The target is a DUF1320 domain-containing protein.

Target sequence: MRPNTLAEAVDRIRSGTAQDVALAEFVDSFDLAATTAARYACLADEPLLSRDPKLDALVGAIAEYLAKQYRLGEVPGWASGPSRRLAQPWFTATGATAGMREYLTYSSPAEFASRNIFTEERPLRRARSELTHESPTKS

Starting minibinder sequence: MEYLDGFGFTEEQKRIIKEAFEEYYRKNLDRRATARRIVRIIGEETLLKKFPVFSNEEQLVKFFAFILEKLLEAA

Predicted complex (target, then binder):
Amino acid sequence: MRPNTLAEAVDRIRSGTAQDVALAEFVDSFDLAATTAARYACLADEPLLSRDPKLDALVGAIAEYLAKQYRLGEVPGWASGPSRRLAQPWFTATGATAGMREYLTYSSPAEFASRNIFTEERPLRRARSELTHESPTKS
Amino acid sequence: MEYLDGFGFTEEQKRIIKEAFEEYYRKNLDRRATARRIVRIIGEETLLKKFPVFSNEEQLVKFFAFILEKLLEAA
């Protein structure tokens, strides 16, 4: 079975798939990959640049975050490219108030914050993960 | 408190947070336990609709613990 890669997810977005859908499906495929090598292969190919600088930076943050969270041993070199960070802060909460912006600055993971992306502490968890409410979490 | 105005809470939600903070401060309660109580009184679903950046109770608890700490700094 061929893994669903981050580069393929970006191809889907560029072809009109909703960004949140394509990225969520990618994260599901990444979680299901059986080995460290298979997980790294999900990240290894550089996604094409989109016309959306926020997406370009976000995928760099995702690649570094997942590589570190799953202890893959290395981060794909493309994730450090200049197109993979933003010049200006982006707060992913739409319409965020000043207080929410302060919180997101506090909570954003380093891989996102270093690219000027300010988001919740665990930005790649599924939005409807009903199983994570009460249990000790496995990241 | 004016700090809470920065988040878009309703007046009832602000009342709930302020009452919980007063008890937390006066009785030196556990901050995370107080934050969890706030989340459960206001309602997890209500809060997740208001703040779509969060996806579960533990993220909401961390958020309200942060708010309680900021209120404590101002007290």
């Amino acid at each position: 079975m061929r893994p669903n890669t981050l580069a393929e997810a970006v191809d889907r977005i560029r072809s009109g798939t909703a960004q949140d859908v394509a990225l969520a499906e990618f994260v599901d495929s990444f979680d299901l990959a059986a080995t460290t090598a298979a997980r790294y292969a999900c990240l290894a190919d550089e996604p094409l640049l989109s016309r959306d600088p926020k997406l370009d930076a976000l995928v760099g943050a995702i690649a570094e975050y997942l590589a570190k969270q799953y202890r893959l041993g290395e981060v794909p070199g493309w994730a450090s490219g200049p197109s993979r960070r933003l010049a200006q802060p982006w707060f992913t909460a739409t319409g965020a108030t000043a207080g929410m912006r302060e919180y997101l600055t506090y909570s954003s993971p380093a891989e996102f914050a270093s690219r000027n992306i300010f988001t919740e502490e665990r930005p790649l968890r599924r939005a409807r993960s009903e199983l994570t409410h009460e249990s000790p979490t496995k990241s | 408190m004016e700090y809470l105005d920065g988040f878009g809470f309703t007046e009832e939600q602000k009342r709930i947070i302020k009452e919980a903070f007063e008890e937390y401060y006066r009785k030196n309660l556990d901050r995370r336990a107080t934050a969890r109580r706030i989340v459960r009184i206001i309602g997890e679903e209500t809060l997740l609709k208001k703040f779509p950046v969060f996806s579960n109770e533990e993220q909401l608890v961390k958020f309200f613990a942060f708010i309680l700490e900021k209120l404590l700094e101002a007290a």

All structures and binding effects described here come from computational prediction, not laboratory measurement.

## Mutant 1

In the starting binder, the first incumbent, loop residue Phe54 and helix 5 residue Phe63 both rest against target Met100 and Tyr103. What's the verdict on Phe54→Tyr with Phe63→Asn?

Unfavourable, with much weaker predicted binding and no reliable placement on the target. Added polarity may suit this hydrophobic patch poorly, though neither substitution can be blamed alone.

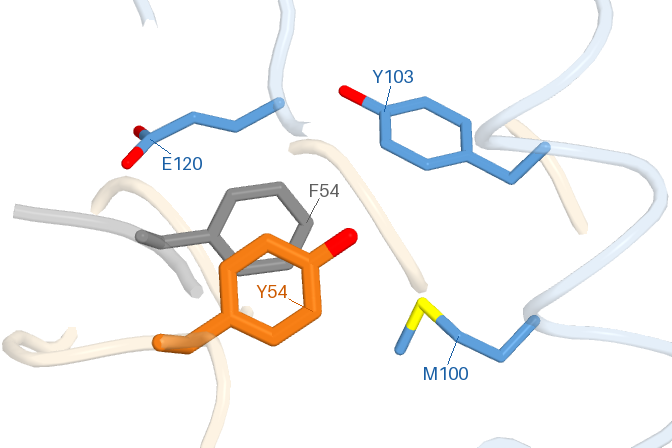
Phe54→Tyr beside target Met100, Tyr103 and Glu120, with the old side chain gray, the new one orange and target residues blue. The close-ups each come from a single predicted structure, whose polar contacts are dashed; the text goes by what most predictions agree on, which may be fewer bonds.

## Mutant 2

The binder's loop residue Val53 touches target Ala93 and Glu120. Is the Val53→Ile version a better binder than the incumbent?

No, they are predicted to be about on par, so valine stays. The longer isoleucine also reaches target Thr92 and Leu104, but the extra contact brings no clear gain.

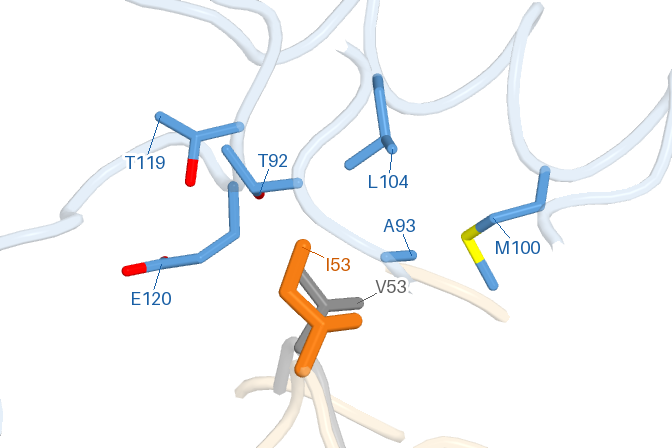
Val53→Ile near target Thr92, Ala93, Leu104 and Glu120.

## Mutant 3

Binder Phe7, in helix 1, lies against target Gly99 and Met100. On helix 5, Lys62 forms a salt bridge with target Glu121, and Phe63 meets target Met100 and Tyr103. How would you rate Phe7→Trp, Lys62→Tyr and Phe63→Arg together?

Very harmful, the prediction suggests, and no convincing complex emerges. Arginine's charge on a hydrophobic surface and tryptophan's bulk are both plausible causes.

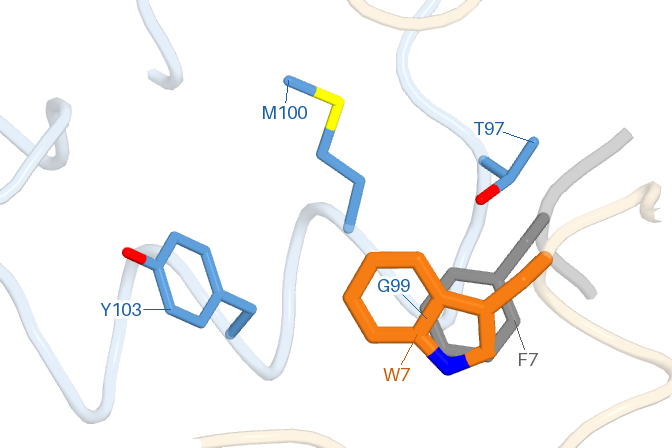
Phe7→Trp near target Thr97, Gly99, Met100 and Tyr103.

## Mutant 4

Glu44, in binder helix 4, makes no lasting contact with the target. How does Glu44→Phe affect binding?

Predicted binding is essentially unaltered, and the substitution is dropped. Phenylalanine finds no steady partner either, presumably because it sits outside the interface.

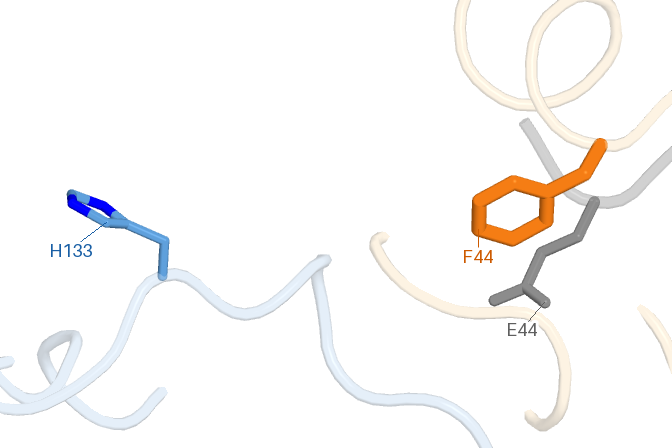
Glu44→Phe, shown with target His133.

## Mutant 5

On binder helix 5, Gln59 hydrogen-bonds to target Glu120, Lys62 pairs with target Glu121, and Phe63 touches target Met100 and Tyr103. What's the verdict on Gln59→Asn, Lys62→Tyr and Phe63→Tyr?

Neutral: modelled binding hardly changes, and the incumbent stays. Asn59 keeps the hydrogen bond and Tyr63 the packing, while Tyr62 lies along target Glu121 and Arg122, hydrogen-bonding to the latter. Binder Val53 also reaches target Met100. Losing the salt bridges to target Glu121 and Glu102 may offset these gains.

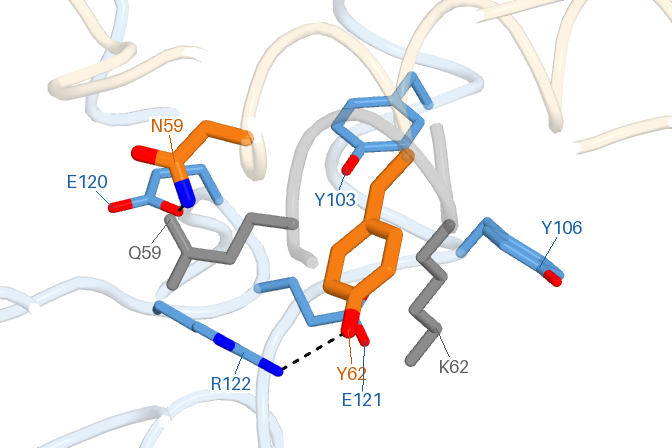
Lys62→Tyr and Gln59→Asn near target Glu120, Glu121 and Arg122.

## Mutant 6

Phe66, on binder helix 5, nestles against Glu102, Tyr103 and Tyr106 of a target helix. Does the Phe66→Gln version bind better than the incumbent?

No, it is predicted to be a poorer binder, with an uncertain position on the target. A flexible, polar amide probably cannot replace the ring's broad contact with the tyrosines.

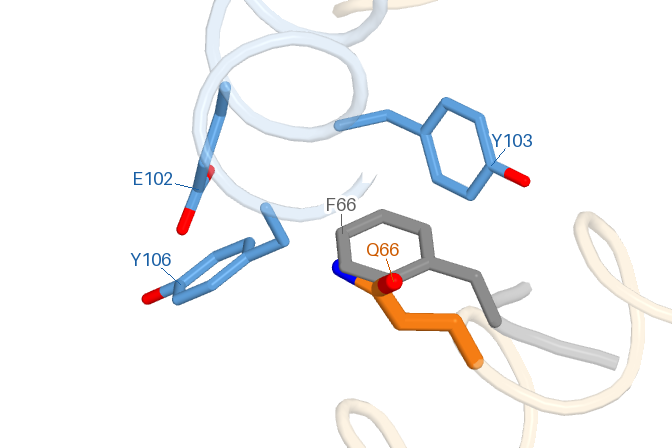
Phe66→Gln beside target Glu102, Tyr103 and Tyr106.

## Mutant 7

Binder Phe7 touches target Gly99 and Met100. On helix 5, Glu58 has no steady partner, and Lys70 forms a salt bridge with target Glu102. How would you rate Phe7→Leu, Glu58→Ser and Lys70→Asn?

Harmful, most likely: predicted binding falls, and no dependable arrangement is found. Loss of the ring, the salt bridge or both could be responsible.

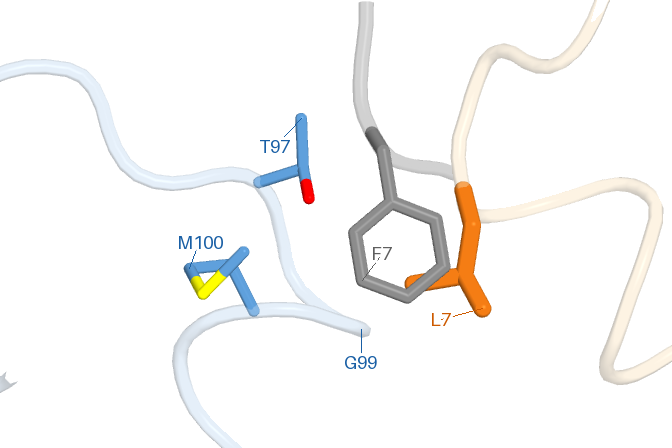
Phe7→Leu near target Thr97, Gly99 and Met100.

## Mutant 8

Binder Phe7 covers target Gly99 and Met100, Glu44 lies off the interface, and Phe66 meets target Glu102, Tyr103 and Tyr106. What effect do Phe7→Leu, Glu44→Asn and Phe66→Met have?

Predicted binding suffers badly, and the binder cannot be placed with confidence. Leucine and methionine are still hydrophobic, which suggests that ring shape matters at one or both sites.

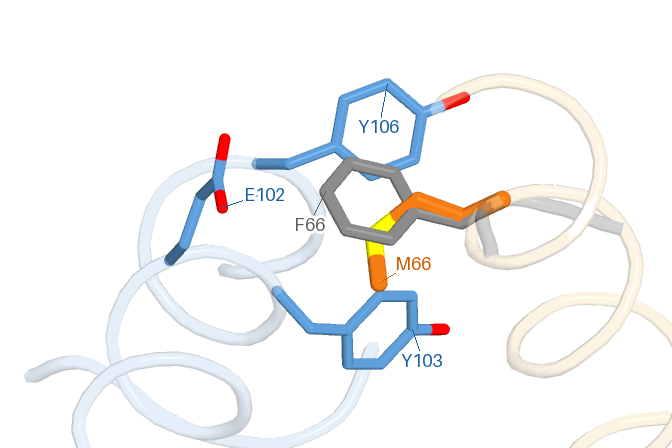
Phe66→Met near target Glu102, Tyr103 and Tyr106, with the mutant overlaid on the earlier design's pose.

## Mutant 9

Binder Glu57 sits on helix 5 without consistently touching the target. What's the verdict on Glu57→Met?

Neutral, with computed binding about the same, so glutamate remains. Methionine also fails to engage the target, which probably explains the lack of effect.

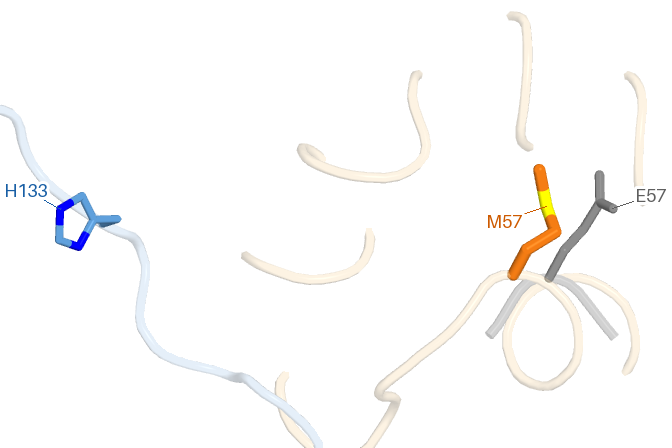
Glu57→Met, shown with target His133.

## Mutant 10

Binder Glu44 has no regular partner, Phe66 rests on target Glu102, Tyr103 and Tyr106, and binder Lys70 pairs with that same glutamate. Does a version with Glu44→Asp, Phe66→Lys and Lys70→Glu beat the incumbent?

No, it is expected to bind more weakly. Lys66 still touches the tyrosines, but Asp44 and Glu70 make no steady contact. Target Glu102 loses its packing partner, its salt bridge and its hydrogen bond from binder Tyr3, plausibly explaining the decline.

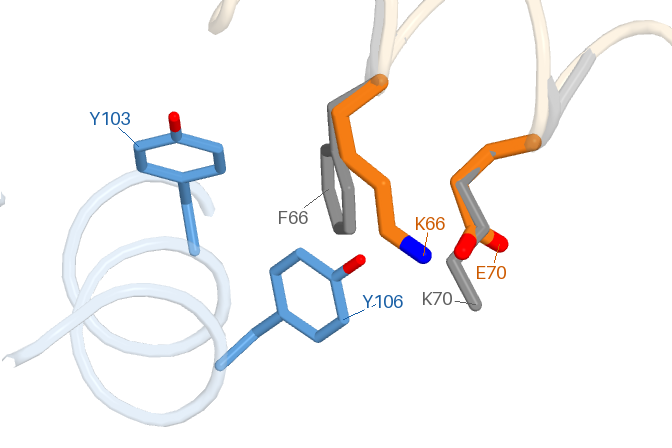
Phe66→Lys and Lys70→Glu with target Tyr103 and Tyr106, the old binder overlaid on the new pose.

## Mutant 11

Val39, in binder helix 3, has no stable target contact, while Val53 touches target Ala93 and Glu120. How would you rate Val39→Ala with Val53→Ile?

Beneficial, according to the prediction, and both pass into the new incumbent. Ile53 adds target Leu104, while Ala39 stays off the interface. Since Val53→Ile alone is neutral, Ala39 or the combination seems to matter, in a way the contacts do not explain.

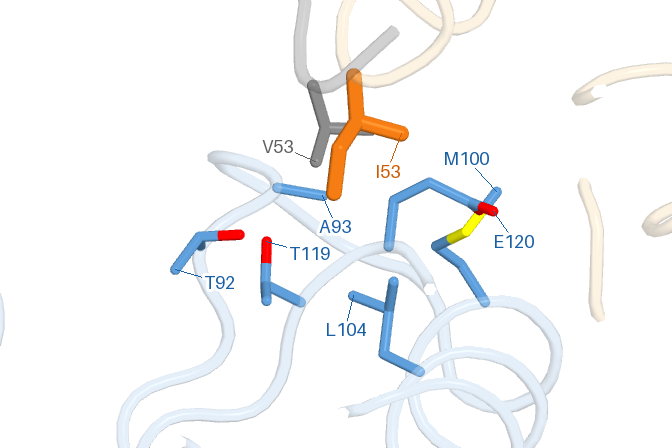
Val53→Ile beside target Ala93, Leu104 and Glu120.

## Mutant 12

Binder Phe63 presses against target Met100 and Tyr103. How does Phe63→Tyr on its own affect binding?

Favourably: predicted binding improves, and Tyr63 joins the incumbent. The ring keeps its partners, and binder Ile53 now reaches target Met100, although binder Lys62 comes near the similarly positive target Arg122. A subtle reseating may underlie the gain, which the different substitutions around Tyr63 in mutant 5 could have masked.

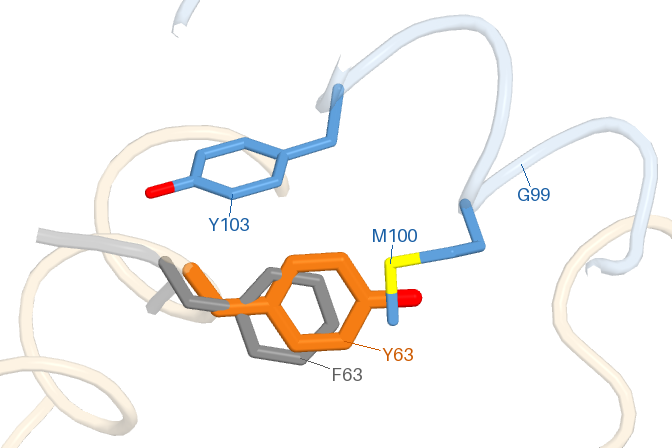
Phe63→Tyr beside target Gly99, Met100 and Tyr103.

## Mutant 13

Gly6, in binder helix 1, makes backbone hydrogen bonds with target Thr97 and Gly99. Binder Phe7 now touches only target Gly99, and binder loop residue Phe51 meets target Met100. What's the verdict on Gly6→Asp, Phe7→Met and Phe51→Leu?

Unfavourable, with far weaker predicted binding. Met7 retains its contact, but Asp6 loses the hydrogen bonds, Leu51 only grazes target Met100, and Ile53 leaves target Glu120. Disrupted backbone pairing and thinner packing probably both contribute.

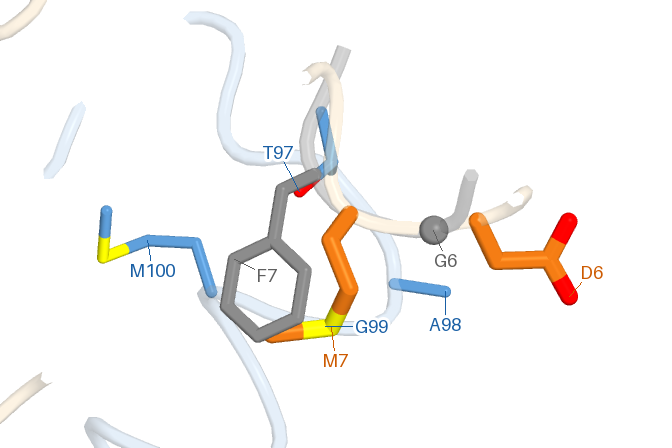
Gly6→Asp and Phe7→Met near target Thr97, Ala98, Gly99 and Met100.

## Mutant 14

Binder Gly6 bonds through its backbone to target Thr97 and Gly99, while binder Tyr63 and Phe66 together cover target Met100, Glu102, Tyr103 and Tyr106. Is a version with Gly6→Pro, Tyr63→Phe and Phe66→Arg the better binder?

No, it is predicted to be far poorer, with no trustworthy bound structure. Proline lacks a backbone amide hydrogen and may disturb the bonding, while arginine probably replaces the Phe66 ring poorly. The earlier Tyr63 gain is also undone.

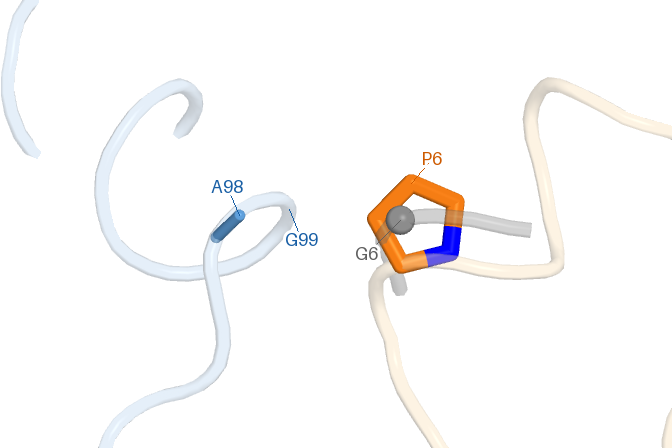
Gly6→Pro beside target Ala98 and Gly99.

## Mutant 15

Binder Gly6 hydrogen-bonds to target Thr97 and Gly99, and binder Phe54 and Tyr63 share target Met100 and Tyr103. How would you rate Gly6→Arg, Phe54→Leu and Tyr63→Phe?

Neutral, most likely: computed binding is similar, and the incumbent stands. Arg6 preserves the backbone bonds and adds a salt bridge to target Glu102. This may compensate for giving up Tyr63 and for Leu54 losing target Tyr103. Position 6 evidently has room for a side chain.

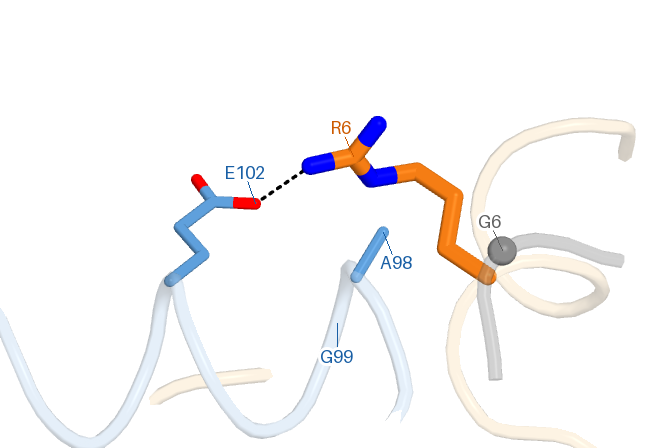
Gly6→Arg near target Ala98, Gly99 and Glu102.

## Mutant 16

Binder Ile53 touches target Ala93, Met100, Leu104 and Glu120. Binder Lys62 pairs with target Glu121, and Lys70 now only brushes target Glu102. What effect do Ile53→Asn, Lys62→Arg and Lys70→Ala have?

Predicted binding is largely unaltered, and none is kept. Asn53 touches only target Ala93, and binder Gly6 loses its bond to target Thr97. Arg62 holds the salt bridge and adds packing against target Arg122, perhaps balancing those losses.

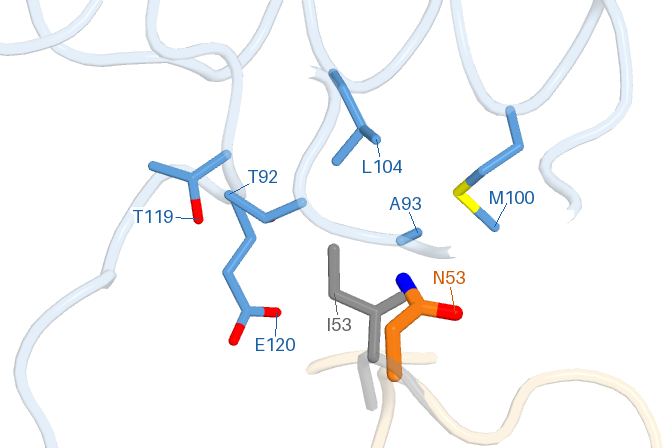
Ile53→Asn near target Ala93, Met100, Leu104 and Glu120.

## Mutant 17

Binder Phe7 lies on target Gly99, and Ile53 sits among target Ala93, Met100, Leu104 and Glu120. What's the verdict on Phe7→Leu with Ile53→Leu?

Unfavourable: predicted binding drops sharply, leaving no well-defined complex. Position 53 tolerates valine and asparagine, whereas Leu7 recurs in weaker mutants, so the lost ring is the likelier culprit. Leucine's different branching at 53 cannot be ruled out.

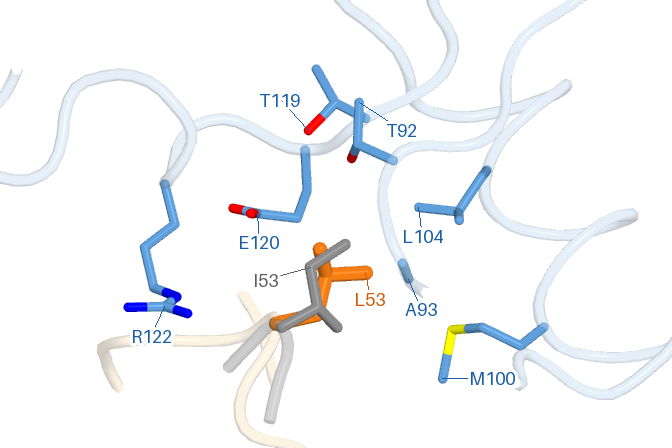
Ile53→Leu near target Ala93, Met100, Leu104 and Glu120.

## Mutant 18

Binder Phe7 contacts target Gly99, and Phe66 contacts target Glu102, Tyr103 and Tyr106. Does a version with Phe7→Arg and Phe66→Met bind better than the incumbent?

No, its modelled binding is much poorer and its placement unreliable. As in mutant 8, both rings are gone, and flexible chains probably fit this surface less snugly.

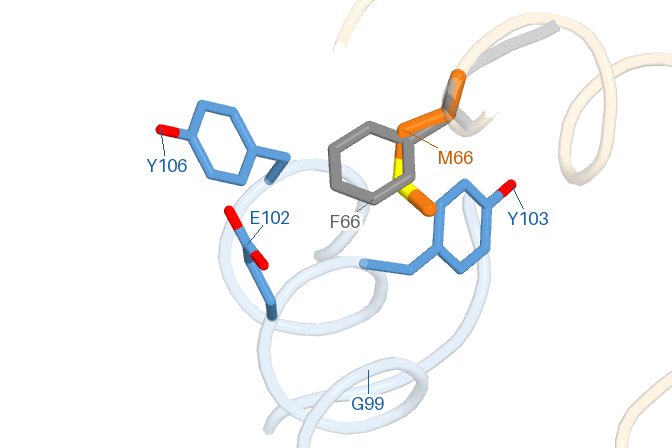
Phe66→Met near target Glu102, Tyr103 and Tyr106, with the mutant superimposed on the earlier design's pose.

## Mutant 19

Binder Gly6 bonds to target Thr97 and Gly99, Lys62 pairs with target Glu121, and Glu69, on binder helix 5, has no steady partner. How would you rate Gly6→Leu, Lys62→Arg and Glu69→Met?

Beneficial, the prediction indicates, and this mutant becomes the incumbent. Leu6 keeps the backbone bonds and leans on target Ala98. Arg62 forms salt bridges with target Glu120 and Glu121 and lies against target Arg122 despite their like charges. Met69 reaches target Tyr106. Any of these additions could account for the gain.

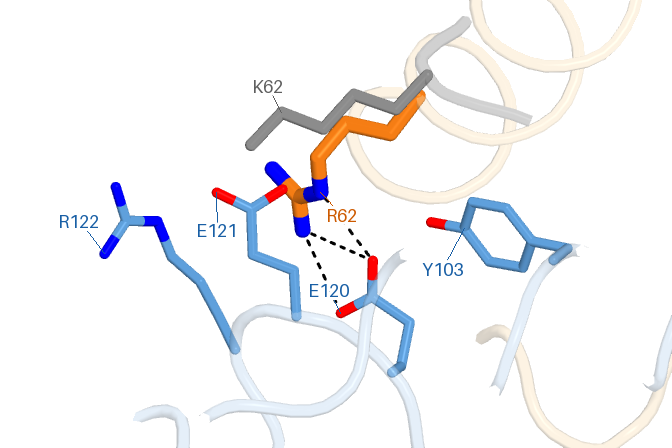
Lys62→Arg near target Glu120, Glu121 and Arg122.

## What the predictions favour

Mutant 19 is the best design overall and is predicted to bind far better than the start. It carries Gly6→Leu, Val39→Ala, Val53→Ile, Lys62→Arg, Phe63→Tyr and Glu69→Met.

Final sequence: MEYLDLFGFTEEQKRIIKEAFEEYYRKNLDRRATARRIARIIGEETLLKKFPIFSNEEQLVRYFAFILMKLLEAA

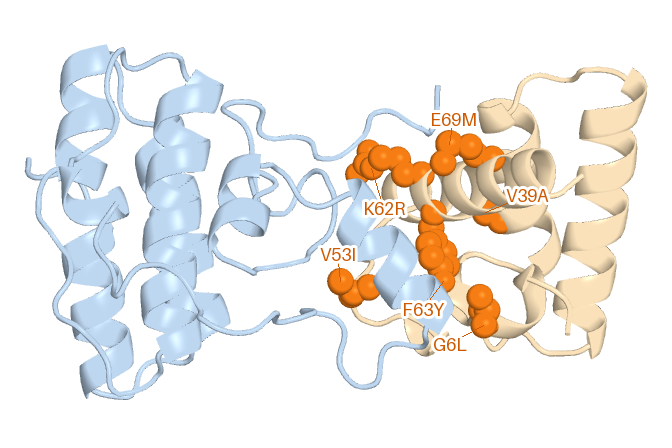
The final complex, with the target pale blue, the binder pale orange and side chains that differ from the start as orange spheres.

The predictions favour aromatic rings against the target helix spanning Gly99 to Tyr106: binder Phe7, Tyr63 and Phe66, supported by hydrophobic loop residues at 51, 53 and 54. Single substitutions support Tyr63 and Phe66 directly. Every mutant lacking Phe7 fares worse, though each has other changes too.

Around this core, binder position 6 should preserve its backbone bonds to target Thr97 and Gly99, as glycine, arginine and leucine can. The best design also offers hydrogen-bonding Tyr3 to target Glu102, polar Gln59 and positive Arg62 to the acidic target loop at Glu120 and Glu121, and hydrophobic Met69 to target Tyr106.

Changes off the interface at binder positions 44 and 57 bring no predicted benefit. Although most of the evidence comes from combined substitutions, the predictions argue against aspartate or proline at 6, against replacing Phe7, and against non-aromatic side chains at 63 or 66.